How does a small helical protein grip a surface that is partly oily and partly polar? The target, an HPt domain-containing protein from a Planctomycetota bacterium, offers helices and a loop where aromatic and aliphatic side chains lie among serines and charged groups. A binder must cover the greasy parts without stranding polar atoms away from water.

Target sequence: MLPMNPSPEDSPDQDLSPLLSERLGMESFKPLLASYVGSFIEQAEKIDLALEQANPIDLRTVVHQLKGTGGGYGYPELTRVAAICEQALVEAGPEGTRDKTVLAALHELRILMRRARAGLDQG

The starting binder, a 72-residue miniprotein: SEEERLRRELEELLAEHRKLLKRVEKNPAFSESQKEIARNHEIAAKSMLEKGEPITPILIAMFRGHNEMLEQ

Here is the predicted structure of the unmutated complex.
């Protein structure tokens, strides 16, 4: 459960400010960006399932897709953090879902995905 | 001109995309989110061409990369 307006006492200090796509200035791209960011709900569910099942192969599949797509849709930080996560998964091998670097990068990916959604909802 | 060349290239990528989209829509390996994104790539390309918006090499690379991803 993620509160919309977390208080400092109840949550980690994290940047929830909107993240605007570099492509957002073109009207032709708005529906495309909306569908891409809308897919983040599905991607987050896949990450959660892969972690629950201790399945680093499925986890890498999702992270690889975020790495490959983020920059093109105007979210270069998503690609950067996903690349860190994917490399850590490769290095950790079968125990990748428990690797501390992987988990830290996933935390950052979830923040970026939530910020991207806020950028489309709030501007 | 460079603008005319890039416009023709986007038109070619769009024509290719239309064929890819037919296969993507029928393929259950693609999620509904992936299908919606593919539909919106086609809408974006059509809108750019219709509105006469600037077509740059960076945007061409984006559309080409998307088509290549769908071919996988």
């Amino acid at each position: 459960m993620l509160p919309m307006n977390p208080s400092p006492e109840d949550s980690p200090d994290q940047d929830l400010s909107p993240l605007l796509s570099e492509r957002l200035g073109m009207e032709s791209f708005k529906p495309l960006l909306a569908s891409y960011v809308g897919s983040f709900i599905e991607q987050a569910e896949k990450i959660d399932l892969a972690l629950e099942q201790a399945n680093p192969i499925d986890l890498r599949t999702v992270v690889h897709q975020l790495k490959g797509t983020g920059g093109g849709y105007g979210y270069p930080e998503l690609t950067r953090v996903a690349a860190i996560c994917e490399q850590a998964l490769v290095e950790a091998g079968p125990e990748g879902t428990r690797d501390k670097t992987v988990l830290a990068a996933l935390h950052e990916l979830r923040i970026l995905m939530r910020r991207a959604r806020a950028g489309l909802d709030q501007g | 001109s460079e603008e005319e060349r890039l416009r023709r290239e986007l038109e070619e990528l769009l024509a290719e995309h239309r064929k890819l989209l037919k296969r993507v829509e029928k393929n259950p390996a693609f999620s509904e989110s992936q299908k919606e994104i593919a539909r919106n790539h086609e809408i974006a390309a059509k809108s750019m061409l219709e509105k006469g918006e600037p077509i740059t090499p960076i945007l061409i690379a984006m559309f080409r990369g998307h088509n290549e991803m769908l071919e996988q």

All structures here are predicted, and every effect on binding is judged from those computed complexes, not from measurement. Each design makes one replacement in the running best, which is initially the starting binder.

## Design 1: Ile37

Ile37, in the binder's second helix, rests against the target's Ser35 and Tyr36. What does p.Ile37Ala do?

Result: The design ranks far lower, and the model cannot place it reliably on the target. Alanine's lone methyl probably leaves a gap where the branched side chain meets the helix.

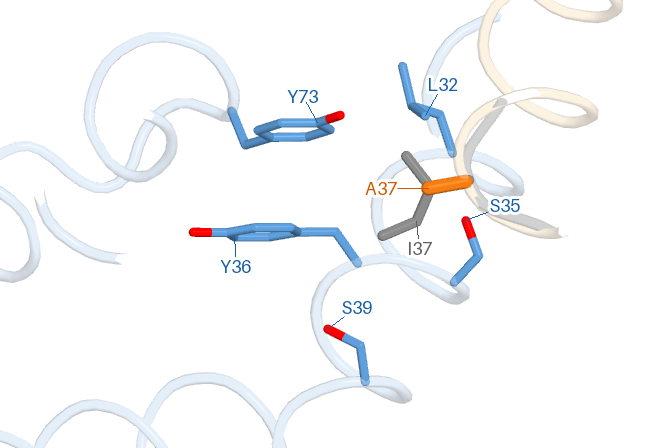
p.Ile37Ala overlaid on the earlier pose near target Ser35 and Tyr36, with the old side chain gray, the new one orange and target residues blue. These views use one predicted model apiece and draw its polar contacts as dashes; only those that persist from model to model count as bonds in the text.

## Design 2: Glu53

From a binder loop, Glu53 lies against target Met26 and hydrogen-bonds to Ser28. How does p.Glu53Thr fare?

Result: By the model, it is much less likely to bind. Threonine only grazes Met26, and its hydroxyl seems too close to the backbone to reach Ser28.

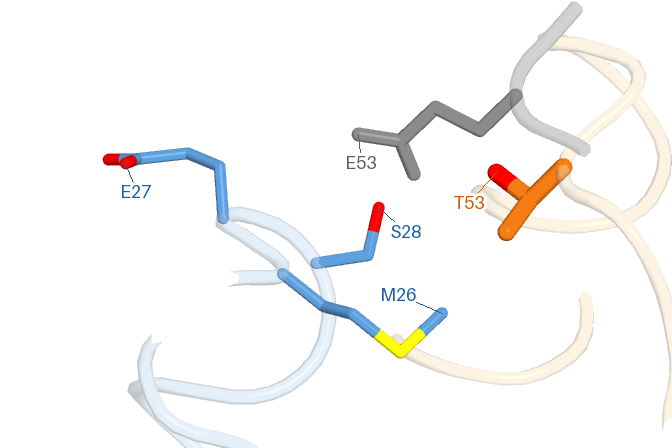
p.Glu53Thr beside target Met26, Glu27 and Ser28.

## Design 3: Glu36

Glu36, in the binder's second helix, touches target Ser35. What follows from p.Glu36His?

Result: This one ranks lower. Histidine still touches Ser35, so the contacts do not explain the drop.

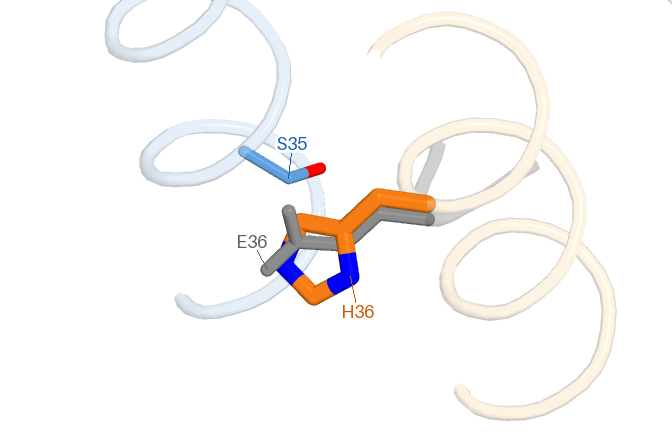
p.Glu36His next to target Ser35.

## Design 4: Met62

Met62 extends from the binder's third helix to the target's Phe29 and Gly72. What happens when p.Met62Phe swaps a flexible chain for a ring?

Result: The design ranks higher and becomes the running best. Phenylalanine keeps both contacts and adds the target's Leu32 and Tyr73. A flat, nonpolar ring probably fills this hydrophobic hollow more completely.

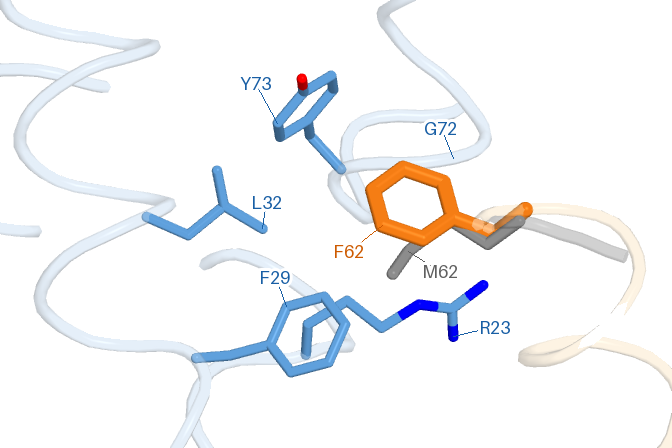
p.Met62Phe among target Phe29, Leu32, Gly72 and Tyr73.

## Design 5: Glu3

Glu3, in the binder's first helix, has no lasting contact with the target. Does reversing its charge with p.Glu3Arg matter?

Result: The ranking is essentially unchanged, and the replacement is not kept. Arginine finds no steady partner either, presumably because the position lies outside the interface.

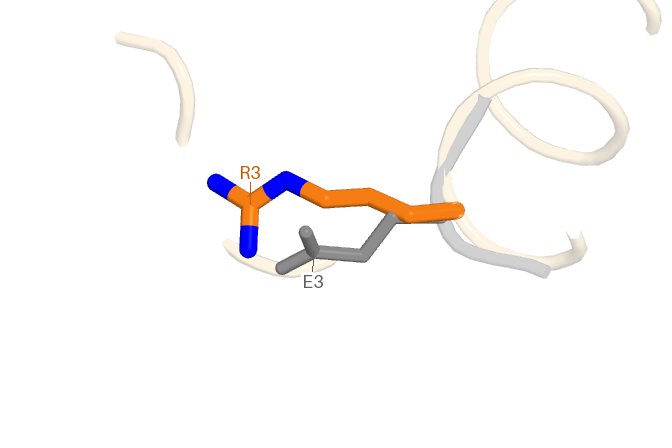
p.Glu3Arg, with no target residue close enough to draw.

## Design 6: Phe62

The binder's Phe62 sits among target Phe29, Leu32, Gly72 and Tyr73. What comes of adding a hydroxyl with p.Phe62Tyr?

Result: Binding becomes far less likely, by the model, which finds no dependable arrangement for the complex. The hydroxyl may crowd the hollow, or be buried without a hydrogen-bond partner.

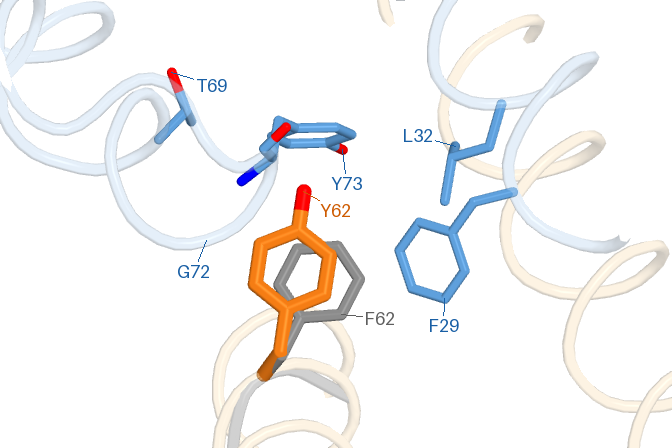
p.Phe62Tyr overlaid on the earlier pose near target Phe29, Leu32, Thr69 and Tyr73.

## Design 7: Leu59

Leu59, in the binder's third helix, leans on target Met26 and Phe29. Where does p.Leu59Met land?

Result: It ranks about level with the running best, which keeps leucine. Methionine holds on to Met26 but not Phe29, suggesting some latitude between nonpolar side chains of similar size.

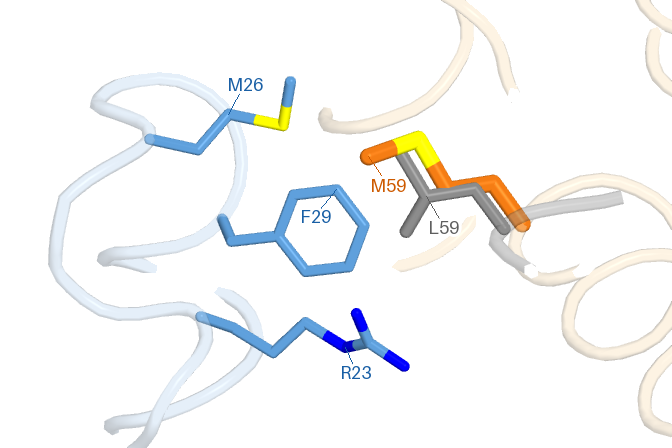
p.Leu59Met near target Met26 and Phe29.

## Design 8: Glu53

The binder's Glu53 still meets target Met26 and Ser28. What is the effect of p.Glu53Arg, long and positively charged?

Result: The design is less likely to bind, by the model. Arginine makes no steady contact, and binder Ser47 also loses its hydrogen bond and packing with Ser28. Length alone seems insufficient: glutamate can accept a hydrogen bond from serine, whereas arginine's side chain only donates.

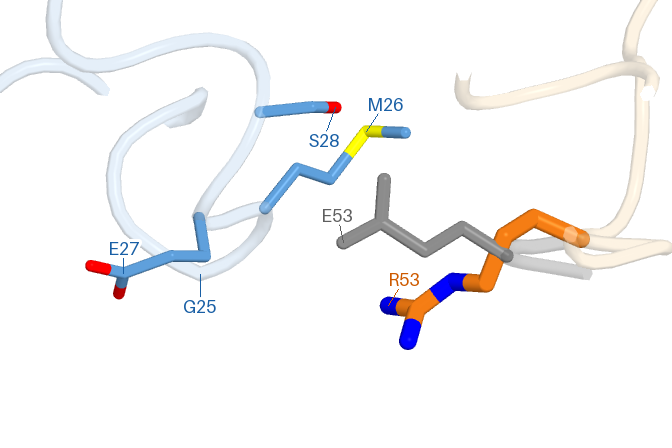
p.Glu53Arg near target Met26, Glu27 and Ser28.

## Design 9: Glu53

And what if p.Glu53Trp puts a large aromatic where the binder's glutamate touches target Met26 and Ser28?

Result: It ranks much lower. Tryptophan lies against target Glu27 instead, and binder Ser47 no longer nestles against Ser28. All three replacements here lose the hydrogen bond from position 53 to Ser28, a plausible shared cause.

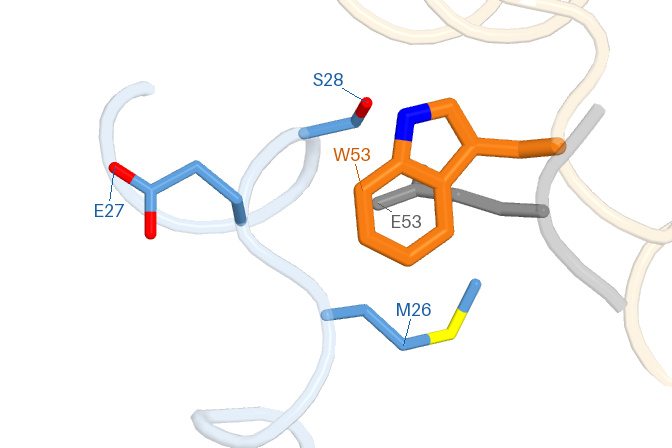
p.Glu53Trp beside target Met26, Glu27 and Ser28.

## Design 10: Phe62

How does p.Phe62Trp change matters, enlarging the binder ring that contacts target Phe29, Leu32, Gly72 and Tyr73?

Result: The model makes binding much less likely. Tryptophan touches the same four residues, but its neighbours suffer. Binder His41 loses its hydrogen bond to Tyr73, while Ser47 and Phe63 lose their packing against Ser28 and Phe29, respectively. As with tyrosine, a side chain larger and more polar than phenylalanine appears to fit poorly.

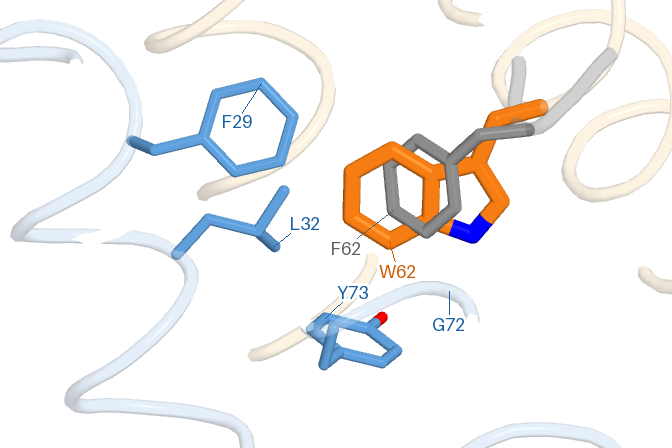
p.Phe62Trp among target Phe29, Leu32, Gly72 and Tyr73.

## Design 11: Asn40

Asn40, in the binder's second helix, touches target Pro31 and Leu32 and hydrogen-bonds to Ser35. What should we expect from p.Asn40Ile?

Result: The design ranks far below the running best. Isoleucine retains only Leu32. Binder Met48 gains contact with Ser28, but Ser47 stops packing there, and Glu36 and Ile37 both come away from Ser35. The amide's hydrogen bond likely helps hold the two helices in register.

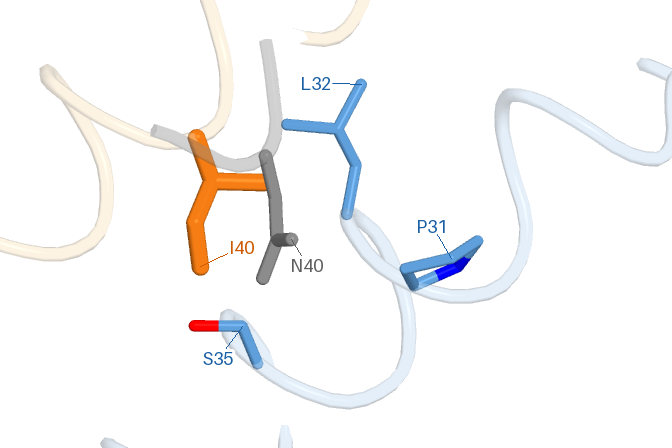
p.Asn40Ile facing target Pro31, Leu32 and Ser35.

## Design 12: Phe63

In the binder's third helix, Phe63 meets target Phe29. What does p.Phe63Ile bring?

Result: A much lower rank, with no trustworthy placement of the binder. The ring may support the binder's own packing as well as touch the target, and beta-branched isoleucine is less suited to a helix.

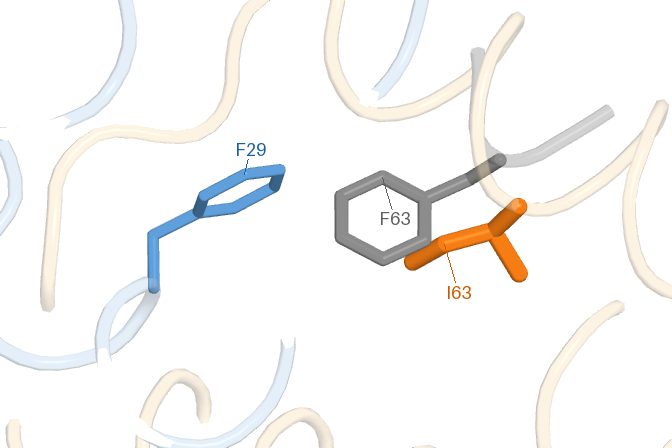
p.Phe63Ile near target Phe29.

## Design 13: Pro54

Pro54, in a binder loop, just brushes target Met26. How does the complex respond to p.Pro54Asp?

Result: The design is far less likely to bind, by the model, and its position on the target is uncertain. So faint a contact hardly explains this. Proline's rigid backbone may shape the loop that presents binder Glu53.

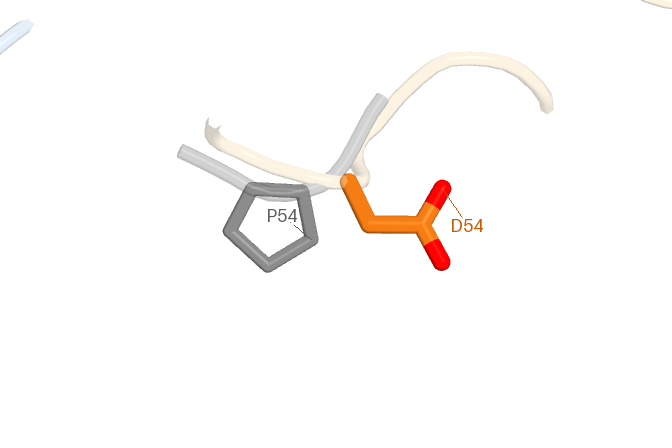
p.Pro54Asp, with no target residue within drawing range.

## Design 14: Ile58

Ile58, in the binder's third helix, makes only glancing contact with Arg23 in the target's loop. What happens with p.Ile58Asp?

Result: It ranks higher, so Asp58 joins Phe62 in the running best. Aspartate forms a salt bridge with Arg23. Elsewhere, binder Met48 takes over from Ser47 in packing against Ser28, and Phe63 leaves Phe29. Pairing the charges probably outweighs those losses.

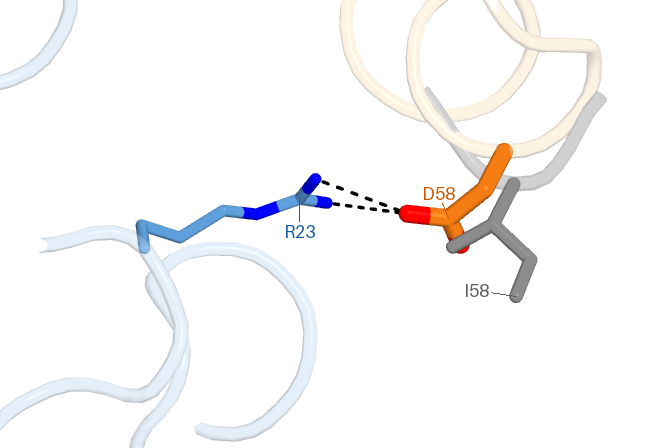
p.Ile58Asp beside target Arg23.

## Design 15: Ala44

Ala44, in the binder's second helix, touches target Leu32. What does the extra bulk of p.Ala44Leu do?

Result: By the model, this design is more likely to bind, and it becomes the running best. Leucine contacts the target's Ser28 and Phe29 in place of Leu32. Binder Met48 gives up those same two residues, and Ser47 loses its hydrogen bond to Ser28. Leucine presumably covers this patch more snugly.

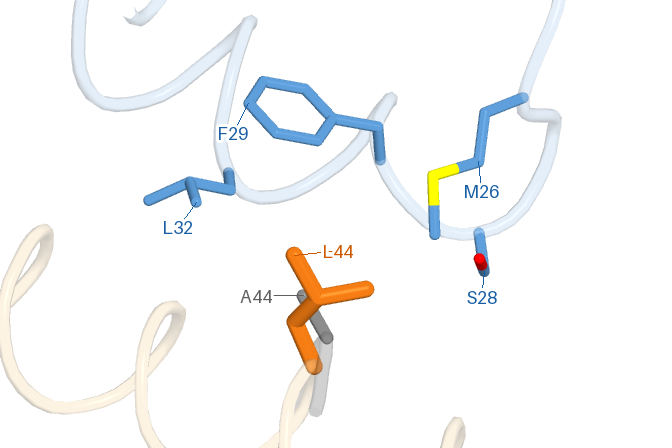
p.Ala44Leu near target Ser28, Phe29 and Leu32.

## Design 16: Asp58

The binder's Asp58 pairs with target Arg23. How does p.Asp58Tyr compare?

Result: It ranks far lower and is set aside. Tyrosine lies against Arg23 and target Gly72, hydrogen-bonding to the arginine and the glycine's backbone, but the salt bridge is gone. Since aspartate outranks both isoleucine and tyrosine, charge appears to matter more here than added contact.

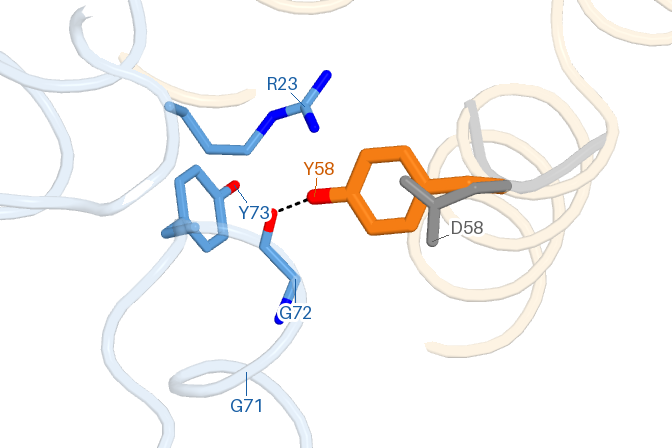
p.Asp58Tyr near target Arg23 and Gly72.

## What the target asks for

The best design overall carries p.Ala44Leu+p.Ile58Asp+p.Met62Phe. It ranks far above the starting binder, and its interface is predicted with confidence.

Final sequence: SEEERLRRELEELLAEHRKLLKRVEKNPAFSESQKEIARNHEILAKSMLEKGEPITPDLIAFFRGHNEMLEQ

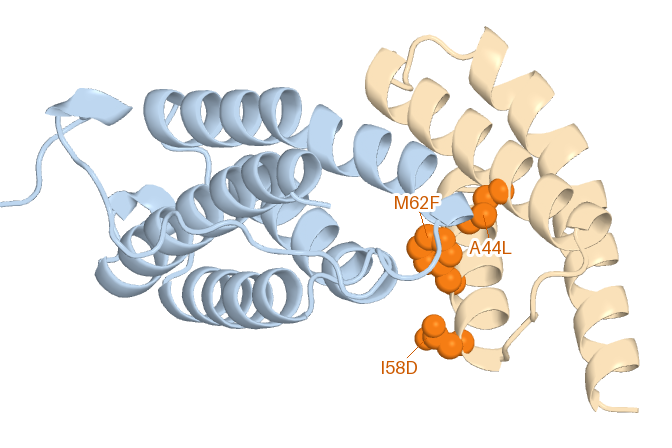
The whole final complex, with the target pale blue, the binder pale orange and side chains that differ from the start as orange spheres.

The predictions favor a closely fitted nonpolar centre. Binder Phe62 occupies the hollow formed by the target's Phe29, Leu32, Gly72 and Tyr73, Leu44 covers Ser28 and Phe29, and Ile37 rests on Ser35 and Tyr36. Leucine or methionine serves at binder position 59, against target Met26.

Around that centre, they favor matched polar partners: binder Asp58 with target Arg23, Glu53 with Ser28, and Asn40 with Ser35. Binder His41 and Ser31 also hydrogen-bond to target Tyr73 and Glu42, respectively, though neither is tested by replacement. Glutamate is preferred to histidine at binder position 36, and Pro54 and Phe63 seem worth keeping despite little direct contact.

The changes to avoid, by these predictions, are shrinking Ile37 to alanine, putting tyrosine or tryptophan at position 62, and trading the polar partnerships for bulk, even when the larger side chain touches more of the target.